# Antibody variants against a TIGR04076 family protein

The target is a TIGR04076 family protein: MKKVKITVMRKACYEDLISKYENPIEHACDVEEGKVYIANGWNRPENFCESAWSTISPFVLALSCGGEDIYDGWMKNKKSAMISCNDGFRPVSFLIEAIDK

The starting antibody Fv, numbered sequentially along each chain, is: VH: QVQLQESGPGLVKPSQTLSLTCSFSGFSFTDPAIIIGWIRQPSGKGLEWLAHIDAVGVIYYNPSLKSRLTISKDTSKNQVSLKITSVTAADTAVYFCARWNPEEIAALSWGQGTLVTVSS VL: DIQMTQSTSSLSASVGDRVTITCRASQSIDGYLNWYQQKPGKAVKLLIYWASTLYSGVPSRFSGSGSGTDYTLTISSLQQEDFATYFCQQVDSYPLTFGQGTKLEIK

In silico complex, binder last:
């Protein structure tokens, strides 16, 4: 299987939604933009958020198996995907790329 | 209990489109880890993987058949469909659907298969 | 595409025999190999995944081994219910390809 690189591209914050609907909490996916993880198959990288993994892992598996062109023309790089975690207040965007080893 | 059952036309004429349905129970696409695949077996021959689709709509086709294959899902009915266009006698086979599991990367549960014959 | 070759298409054996079935990949698949059992009129069953890991509920007389390009399925003491066709499948990369199968027949 090919290795897959996962890059934290952007952290969003919807302050208006947080102030209106969320109780005070501090521990949604605590990653820094630019951090890189290496994965393959269904193997969650060390210290990668389990909640985010549940969202992105289907794309990681597909790219690990040499899959290309997910959703037929979606990505400029056919060996990649862009997926966010499932946090509606502070979503994190991940760039997911197959590596040729 | 996990169960899958294929249904198909039995007999299809050359150049027509073959349509198959996999109906399943005991799991659903609400689990993002679920993958449904299609495999076929011509009489007295080996198994050929055709396609699979997952809960988020990621699709892969066998490249040798990609131009003729369409896989789709109906999550509300727990069904996955496969269409093969422009069939010939070479498409005569038993067709299986199977539940794939990403942890094992394996087909854990298979339907019993349905025979499709392409004949004039 | 990775071709999977099962060099023996048919074997005859008796209950109690030790049976070995081989499978060769056209390139290294790093242990991403499954074994399945097929019987007429029944659903195909997974036996082994990751070359050597026994699937839950499969009898311990089944075992798998191998690495790189060469893999084997072993039945240590053949039972009446083990007469079937056995397929290997690589899952290292798309397309997911099968061996041609080995039919195990009662002598």
């Amino acid at each position: 299987m090919k290795k897959v690189k996962i890059t934290v591209m952007r952290k969003a914050c919807y302050e208006d939604l947080i102030s209106k609907y969320e109780n005070p909490i501090e521990h949604a996916c605590d990653v820094e933009e630019g951090k890189v993880y290496i994965a393959n198959g269904w193997n969650r990288p060390e210290n990668f958020c389990e909640s985010a993994w549940s969202t992105i892992s289907p794309f990681v598996l597909a790219l690990s198996c040499g899959g290309e062109d997910i959703y037929d023309g979606w990505m400029k790089n056919k060996k990649s995907a862009m997926i966010s975690c499932n946090d509606g207040f502070r979503p994190v965007s991940f760039l997911i790329e197959a590596i040729d080893k | 209990q996990v169960q899958l059952q294929e249904s198909g036309p039995g007999l299809v004429k050359p150049s027509q489109t073959l349509s198959l349905t996999c109906s399943f129970s005991g799991f659903s696409f609400t689990d993002p880890a679920i993958i449904i695949g299609w495999i076929r077996q011509p009489s007295g021959k080996g198994l050929e993987w055709l396609a699979h689709i997952d809960a988020v709509g990621v699709i892969y086709y066998n490249p040798s058949l990609k131009s003729r294959l369409t896989i789709s899902k109906d999550t509300s009915k727990n069904q996955v469909s496969l269409k093969i266009t422009s069939v010939t006698a070479a498409d005569t086979a038993v067709y299986f659907c199977a539940r794939w599991n990403p942890e094992e990367i394996a087909a854990l549960s298979w339907g019993q298969g349905t025979l499709v014959t392409v004949s004039s | 595409d990775i071709q999977m070759t099962q060099s023996t298409s048919s074997l005859s054996a008796s209950v109690g025999d030790r049976v070995t079935i081989t499978c060769r990949a056209s390139q290294s698949i790093d242990g991403y190999l499954n074994w399945y059992q097929q019987k007429p009129g029944k659903a195909v069953k997974l036996l082994i995944y990751w070359a050597s890991t026994l699937y839950s509920g499969v009898p311990s007389r089944f075992s798998g081994s191998g690495s790189g390009t060469d893999y084997t399925l072993t039945i240590s003491s053949l039972q009446q219910e083990d007469f079937a066709t056995y397929f290997c499948q690589q899952v290292d990369s798309y397309p997911l390809t099968f061996g041609q199968g080995t039919k195990l027949e009662i002598k």

All structures, and all verdicts on whether a change helps, harms or preserves binding, are computed rather than measured.

## Light-chain S93K

Light-chain S93, in CDR-L3, only grazes target C65. Does the S93K candidate bind less well than its parent sequence, the starting antibody?

Yes, it is predicted to bind less well, and serine stays. The candidate cannot be placed reliably on the target, so there are no contacts to explain the loss.

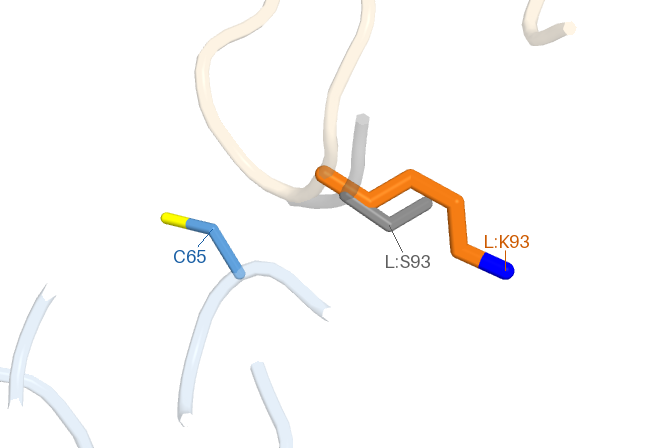
Light-chain S93K beside target C65, with the old side chain gray, the new one orange and the target blue. Throughout, dashed lines are the polar contacts of just the one model drawn; the discussion ignores those that don't recur across predictions.

## Heavy-chain V58I

Heavy-chain V58, in CDR-H2, rests against target F59 and Y71. After V58I, does the antibody attach better than before?

Yes, it is predicted to attach far better, and V58I enters the parent sequence. Isoleucine keeps both contacts and adds P58 and A62 on the target's helix. Its extra carbon probably fills nonpolar space that valine cannot reach.

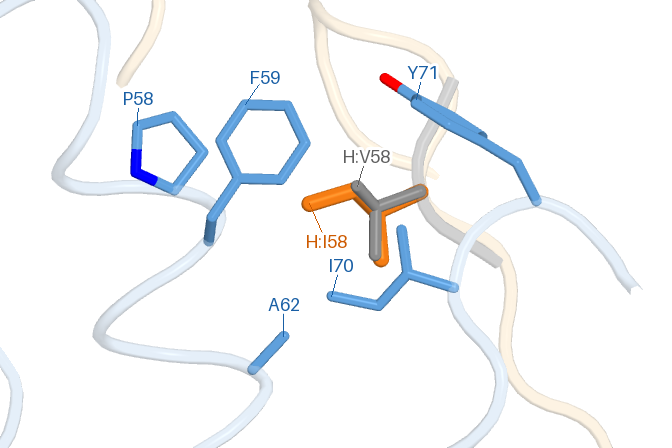
Heavy-chain V58I with target P58, F59, A62, I70 and Y71.

## Heavy-chain Y60L/E103H

Heavy-chain Y60, in CDR-H2, lies against target loop residues G67 and E68 and hydrogen-bonds to the E68 backbone. Heavy-chain E103, in CDR-H3, brushes target W42. Is Y60L/E103H a gain, a loss or a wash?

It is a predicted loss, and neither change is kept. Leucine touches target A62 and G67 but makes no hydrogen bond, histidine stays at the fringe of W42, and heavy-chain I58 loses target A62. The altered CDR-H2 contacts may be responsible, but the two changes cannot be judged separately.

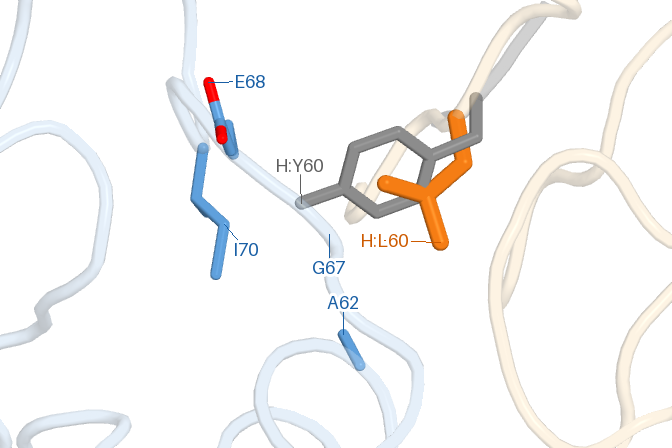
Heavy-chain Y60L with target A62, G67, E68 and I70.

## Heavy-chain G57I

Heavy-chain G57, in CDR-H2, has only marginal contact with target Y71. What happens to binding when the antibody carries G57I?

Predicted binding deteriorates sharply, so glycine stays. Isoleucine is just as marginal against Y71, and the contacts do not explain the drop. The loop may need a backbone shape that is easy for glycine and strained for a branched residue.

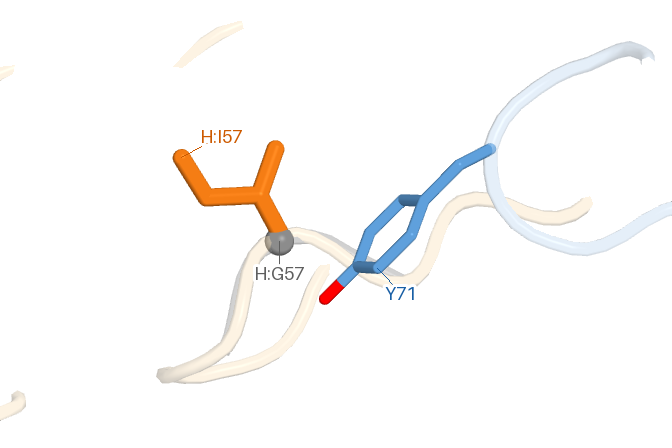
Heavy-chain G57I beside target Y71.

## Heavy-chain D54W/Y60I

Both positions lie in CDR-H2. Heavy-chain D54 scarcely reaches target P58, while Y60 touches target G67 and E68 and hydrogen-bonds to the latter's backbone. What consequence does D54W/Y60I have for binding?

Modelled binding becomes stronger, and both changes join the parent sequence. Tryptophan lies against target P58 and A62, isoleucine retains only G67, and heavy-chain V56 loses target P58. Covering the nonpolar helix face with a broad ring in place of a charge plausibly outweighs the lost contacts, although neither change is tested alone.

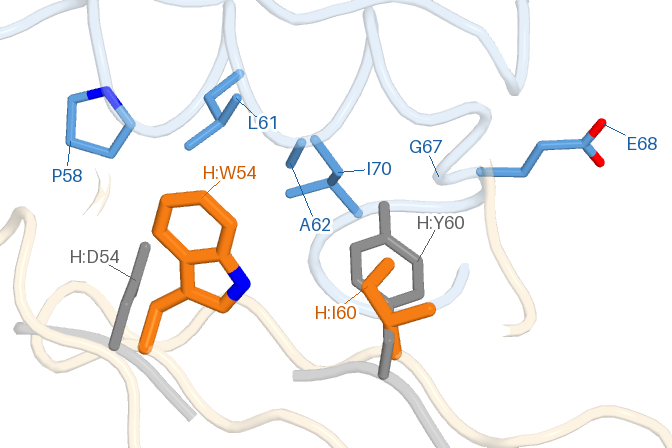
Heavy-chain D54W/Y60I with target P58, L61, A62, G67, E68 and I70.

## Light-chain Y94N

Light-chain Y94, in CDR-L3, presses against target C65, and their backbones share a hydrogen bond. How does Y94N look for binding?

It looks very poor: predicted binding falls steeply, and the change is dropped. Asparagine keeps the backbone bond but loses the packing. Heavy-chain V56 and I58 also lose target F59 and I70, respectively, while light-chain D92 gains a backbone-to-backbone bond with target M1. The bond to C65 appears insufficient without the fit of the tyrosine side chain.

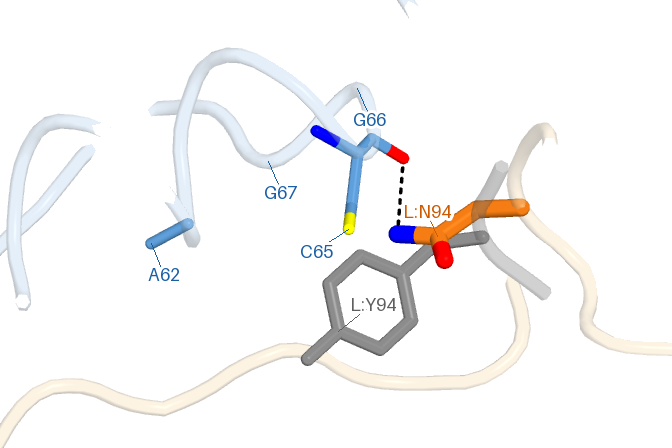
Light-chain Y94N with target A62, C65, G66 and G67.

## Heavy-chain I105V / light-chain Y94W

Heavy-chain I105, in CDR-H3, contacts target M1 and L61, while light-chain Y94 holds target C65 through packing and a backbone bond. Does the I105V/Y94W candidate bind less well than the parent sequence?

Yes, it is predicted to bind far less well, and both changes are discarded. The new residues preserve those contacts, and tryptophan adds target G66, but light-chain D30 loses a salt bridge to target K101. The larger ring may shift the light chain, or valine may fill its space less fully; the pair leaves the cause open.

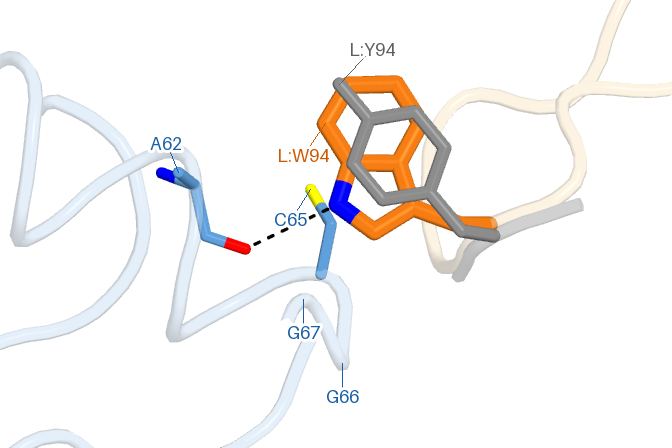
Light-chain Y94W with target A62, C65, G66 and G67.

## Heavy-chain W54M/I58Q

In CDR-H2, heavy-chain W54 covers target P58 and A62, and I58 sits among target P58, F59, A62 and I70. After W54M/I58Q, does the antibody attach better?

No, it is expected to attach much less well, and the parent sequence stands. The modelled complex is too uncertain to assign contacts. Removing a ring and introducing a polar amide probably spoils the match to this hydrophobic patch, though each change's share is unknown.

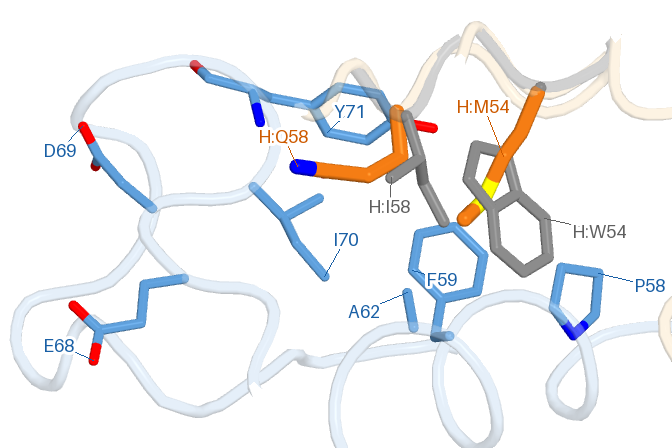
Heavy-chain W54M/I58Q, laid onto the parent sequence's pose, with target P58, F59, A62 and E68 through Y71.

## Light-chain D92E

Light-chain D92, in CDR-L3, hydrogen-bonds to the backbone of target M1. Is D92E a gain, a loss or a wash?

It is a computed loss, so aspartate remains. Glutamate keeps the hydrogen bond, leans on M1 and adds a salt bridge to target K101, so the contacts do not account for the result. One possibility is that the longer, more flexible side chain costs more to hold in place.

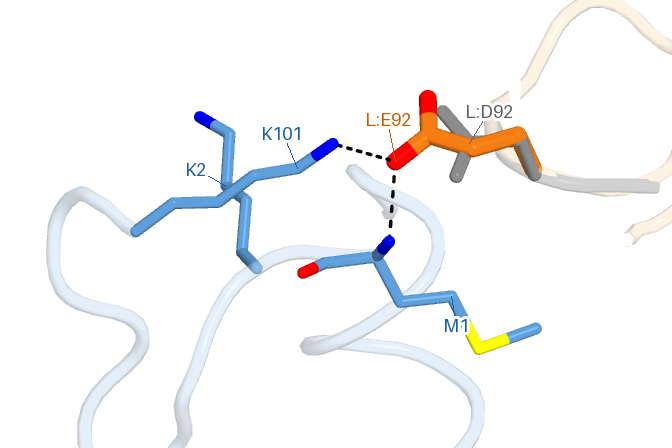
Light-chain D92E with target M1, K2 and K101.

## Heavy-chain P32S

Heavy-chain P32, in CDR-H1, skims target S54 and P58. What happens to binding with P32S?

Binding is predicted to stay about level, and the parent sequence keeps proline. Serine skims the same residues, suggesting that neither side chain contributes much at this edge of the interface.

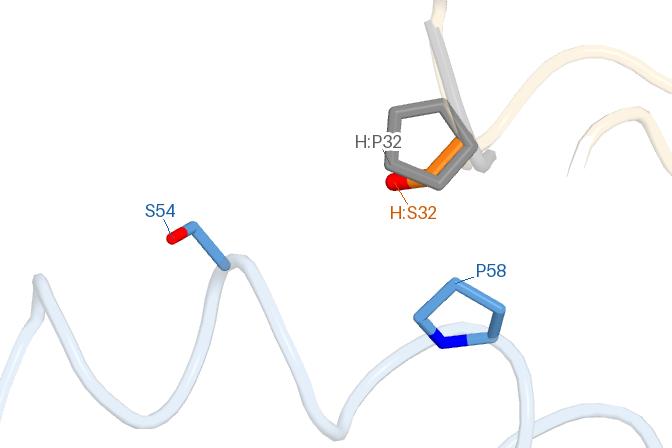
Heavy-chain P32S with target S54 and P58.

## Light-chain Y94L

Light-chain Y94 sits against target C65, bonded backbone to backbone. What consequence does Y94L have for binding?

Predicted binding becomes weaker, and tyrosine stays. Leucine keeps both interactions and reaches target G66, while heavy-chain I60 loses target G67. The penalty is smaller than with asparagine, perhaps because a nonpolar side chain partly replaces the packing of the ring.

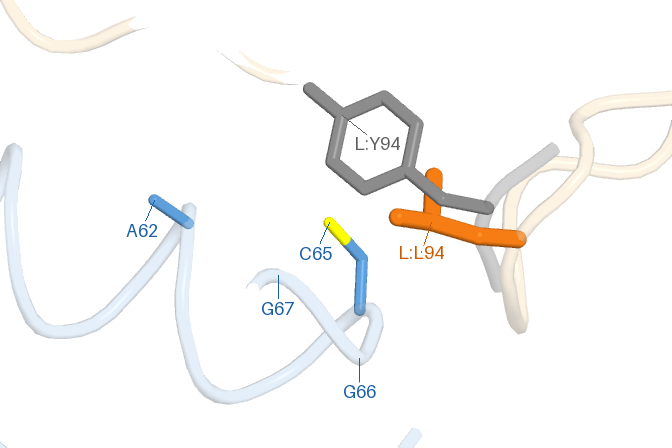
Light-chain Y94L with target A62, C65, G66 and G67.

## Light-chain V91M

Light-chain V91, in CDR-L3, makes only glancing contact with target M1 and C65. How does V91M look for binding?

It looks unremarkable, with modelled binding essentially unchanged, and valine is retained. Methionine engages those residues no more closely, so its added length seems to find nothing useful to fill.

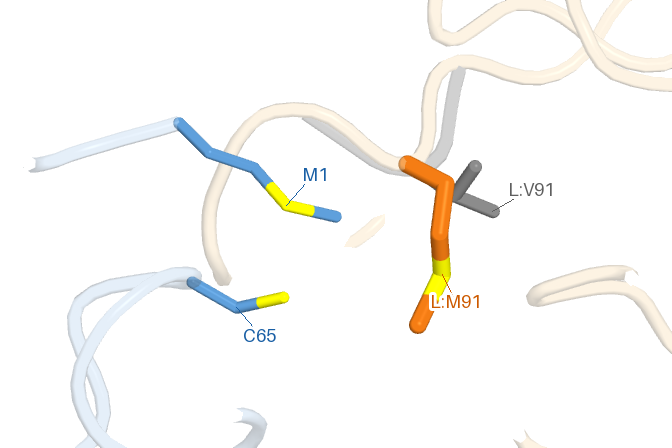
Light-chain V91M with target M1 and C65.

## Heavy-chain P102M

Heavy-chain P102, in CDR-H3, rests on target W42. Does the P102M candidate bind less well than the parent sequence?

No, it is predicted to bind better, and the change is carried forward. Methionine keeps W42 and extends to S57, P58 and L61 on the target's helix. Elsewhere, heavy-chain V56 regains target P58, while heavy-chain A33, I58 and I105 lose target W42, P58 and M1, respectively. A flexible nonpolar side chain bridging loop and helix apparently more than repays those losses.

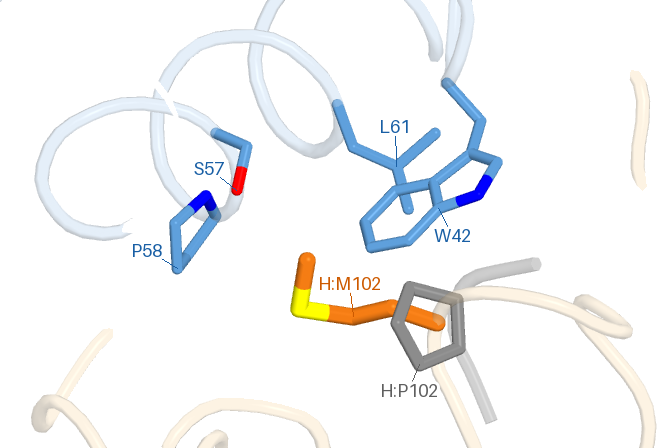
Heavy-chain P102M with target W42, S57, P58 and L61.

## Light-chain D92R

The side chain of light-chain D92 accepts a hydrogen bond from the backbone of target M1. After D92R, does the antibody attach better than before?

No, its predicted attachment is far weaker, and the change is rejected. Arginine lies against M1 but loses the hydrogen bond. It also brings a positive charge near the target's amino terminus and K101, where repulsion is plausible.

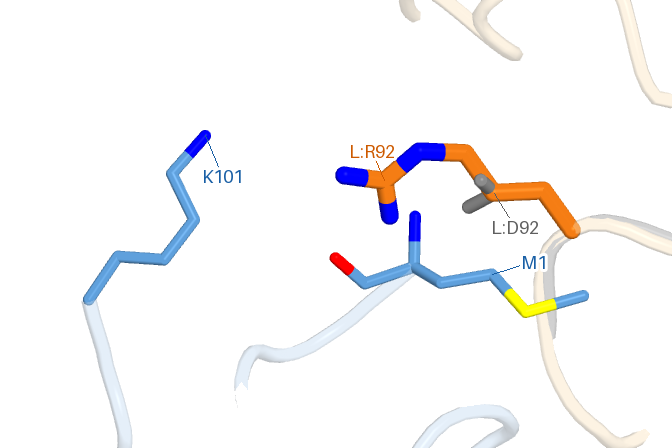
Light-chain D92R with target M1 and K101.

## Heavy-chain V56L/E103D

Heavy-chain V56, in CDR-H2, contacts target P58 and F59, and its backbone hydrogen-bonds to target Y71. Heavy-chain E103 now lies against target W42. Is V56L/E103D a gain, a loss or a wash?

The prediction is a loss, and neither change is adopted. Leucine reproduces valine's contacts, whereas the shorter aspartate hardly reaches W42. That weakened contact is a possible cause, but a poorer fit of leucine cannot be excluded.

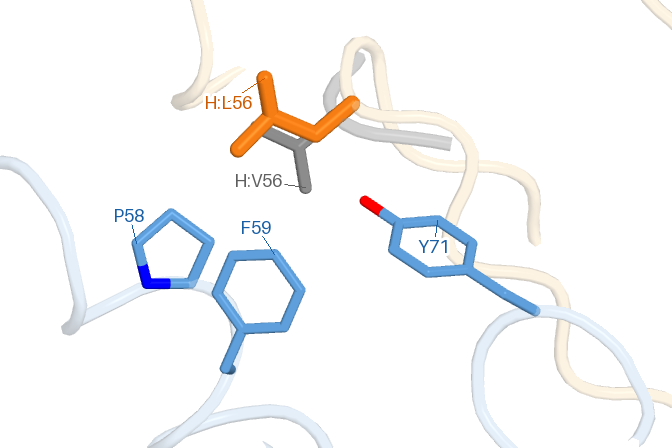
Heavy-chain V56L with target P58, F59 and Y71.

## Light-chain Y94R

Light-chain Y94 still has its packing and backbone bond with target C65. How does Y94R look for binding?

It looks very poor, with a large drop in computed binding, so tyrosine remains. Arginine keeps the backbone bond but trades packing against C65 for target G66 and G67, adding a hydrogen bond to the G66 backbone and a salt bridge to target E68. Heavy-chain V56 loses target P58 and F59, although heavy-chain I58 regains P58. The new polar contacts probably cannot make up for tyrosine's fit and the disturbed helix packing.

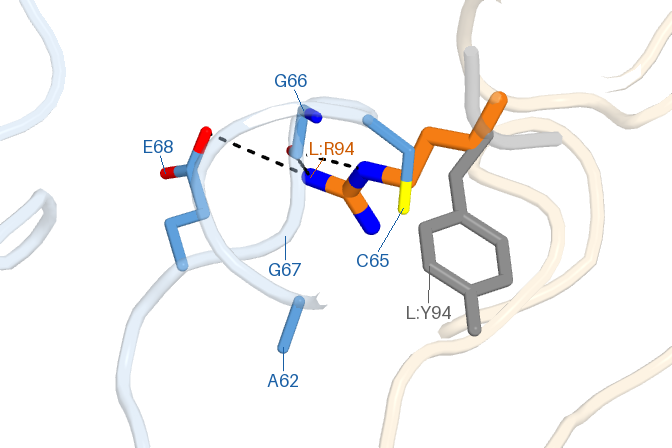
Light-chain Y94R with target A62, C65, G66, G67 and E68.

## Heavy-chain D54W/V58I/Y60I/P102M

The best candidate overall carries these four heavy-chain changes and the original light chain. It is predicted to bind far better than the starting antibody, and its interface is modelled with confidence.

Its sequence is: VH: QVQLQESGPGLVKPSQTLSLTCSFSGFSFTDPAIIIGWIRQPSGKGLEWLAHIWAVGIIIYNPSLKSRLTISKDTSKNQVSLKITSVTAADTAVYFCARWNMEEIAALSWGQGTLVTVSS VL: DIQMTQSTSSLSASVGDRVTITCRASQSIDGYLNWYQQKPGKAVKLLIYWASTLYSGVPSRFSGSGSGTDYTLTISSLQQEDFATYFCQQVDSYPLTFGQGTKLEIK

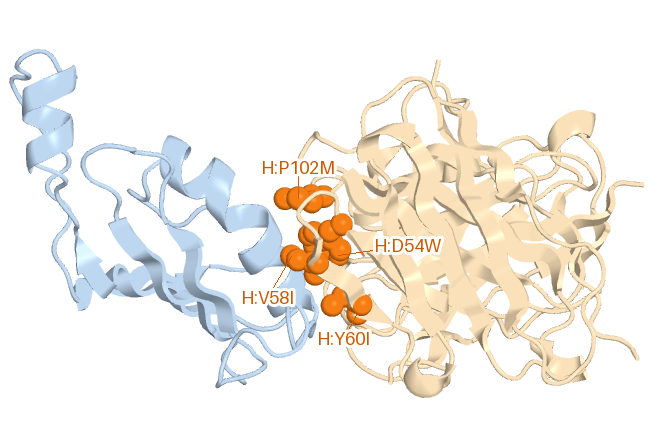
The whole final complex, with the target pale blue, the antibody pale orange and the side chains that differ from the start as orange spheres.

## What this target wants from a binder

The predictions favor hydrophobic coverage of the target's helix around P58, F59, L61 and A62. Heavy-chain I58 and M102 have the clearest support, each helping as a single change: a branched side chain against the helix, and a long, flexible one linking it to target W42. Heavy-chain W54 and I60 are favored as a pair, while V56, E103 and I105 complete that chain's contact surface.

On the light chain, the predictions favor a short acid, D92, at the backbone of target M1, and tyrosine at position 94 against target C65. Light-chain Y32 also touches M1 but is untested.

They argue against isoleucine in place of heavy-chain G57, the combined loss of heavy-chain W54 and I58, positive charges at light-chain positions 92 to 94, and replacing light-chain D92 or Y94. At those last two positions, even an added salt bridge comes with weaker predicted binding, so the fit of a side chain appears to matter more than extra contacts.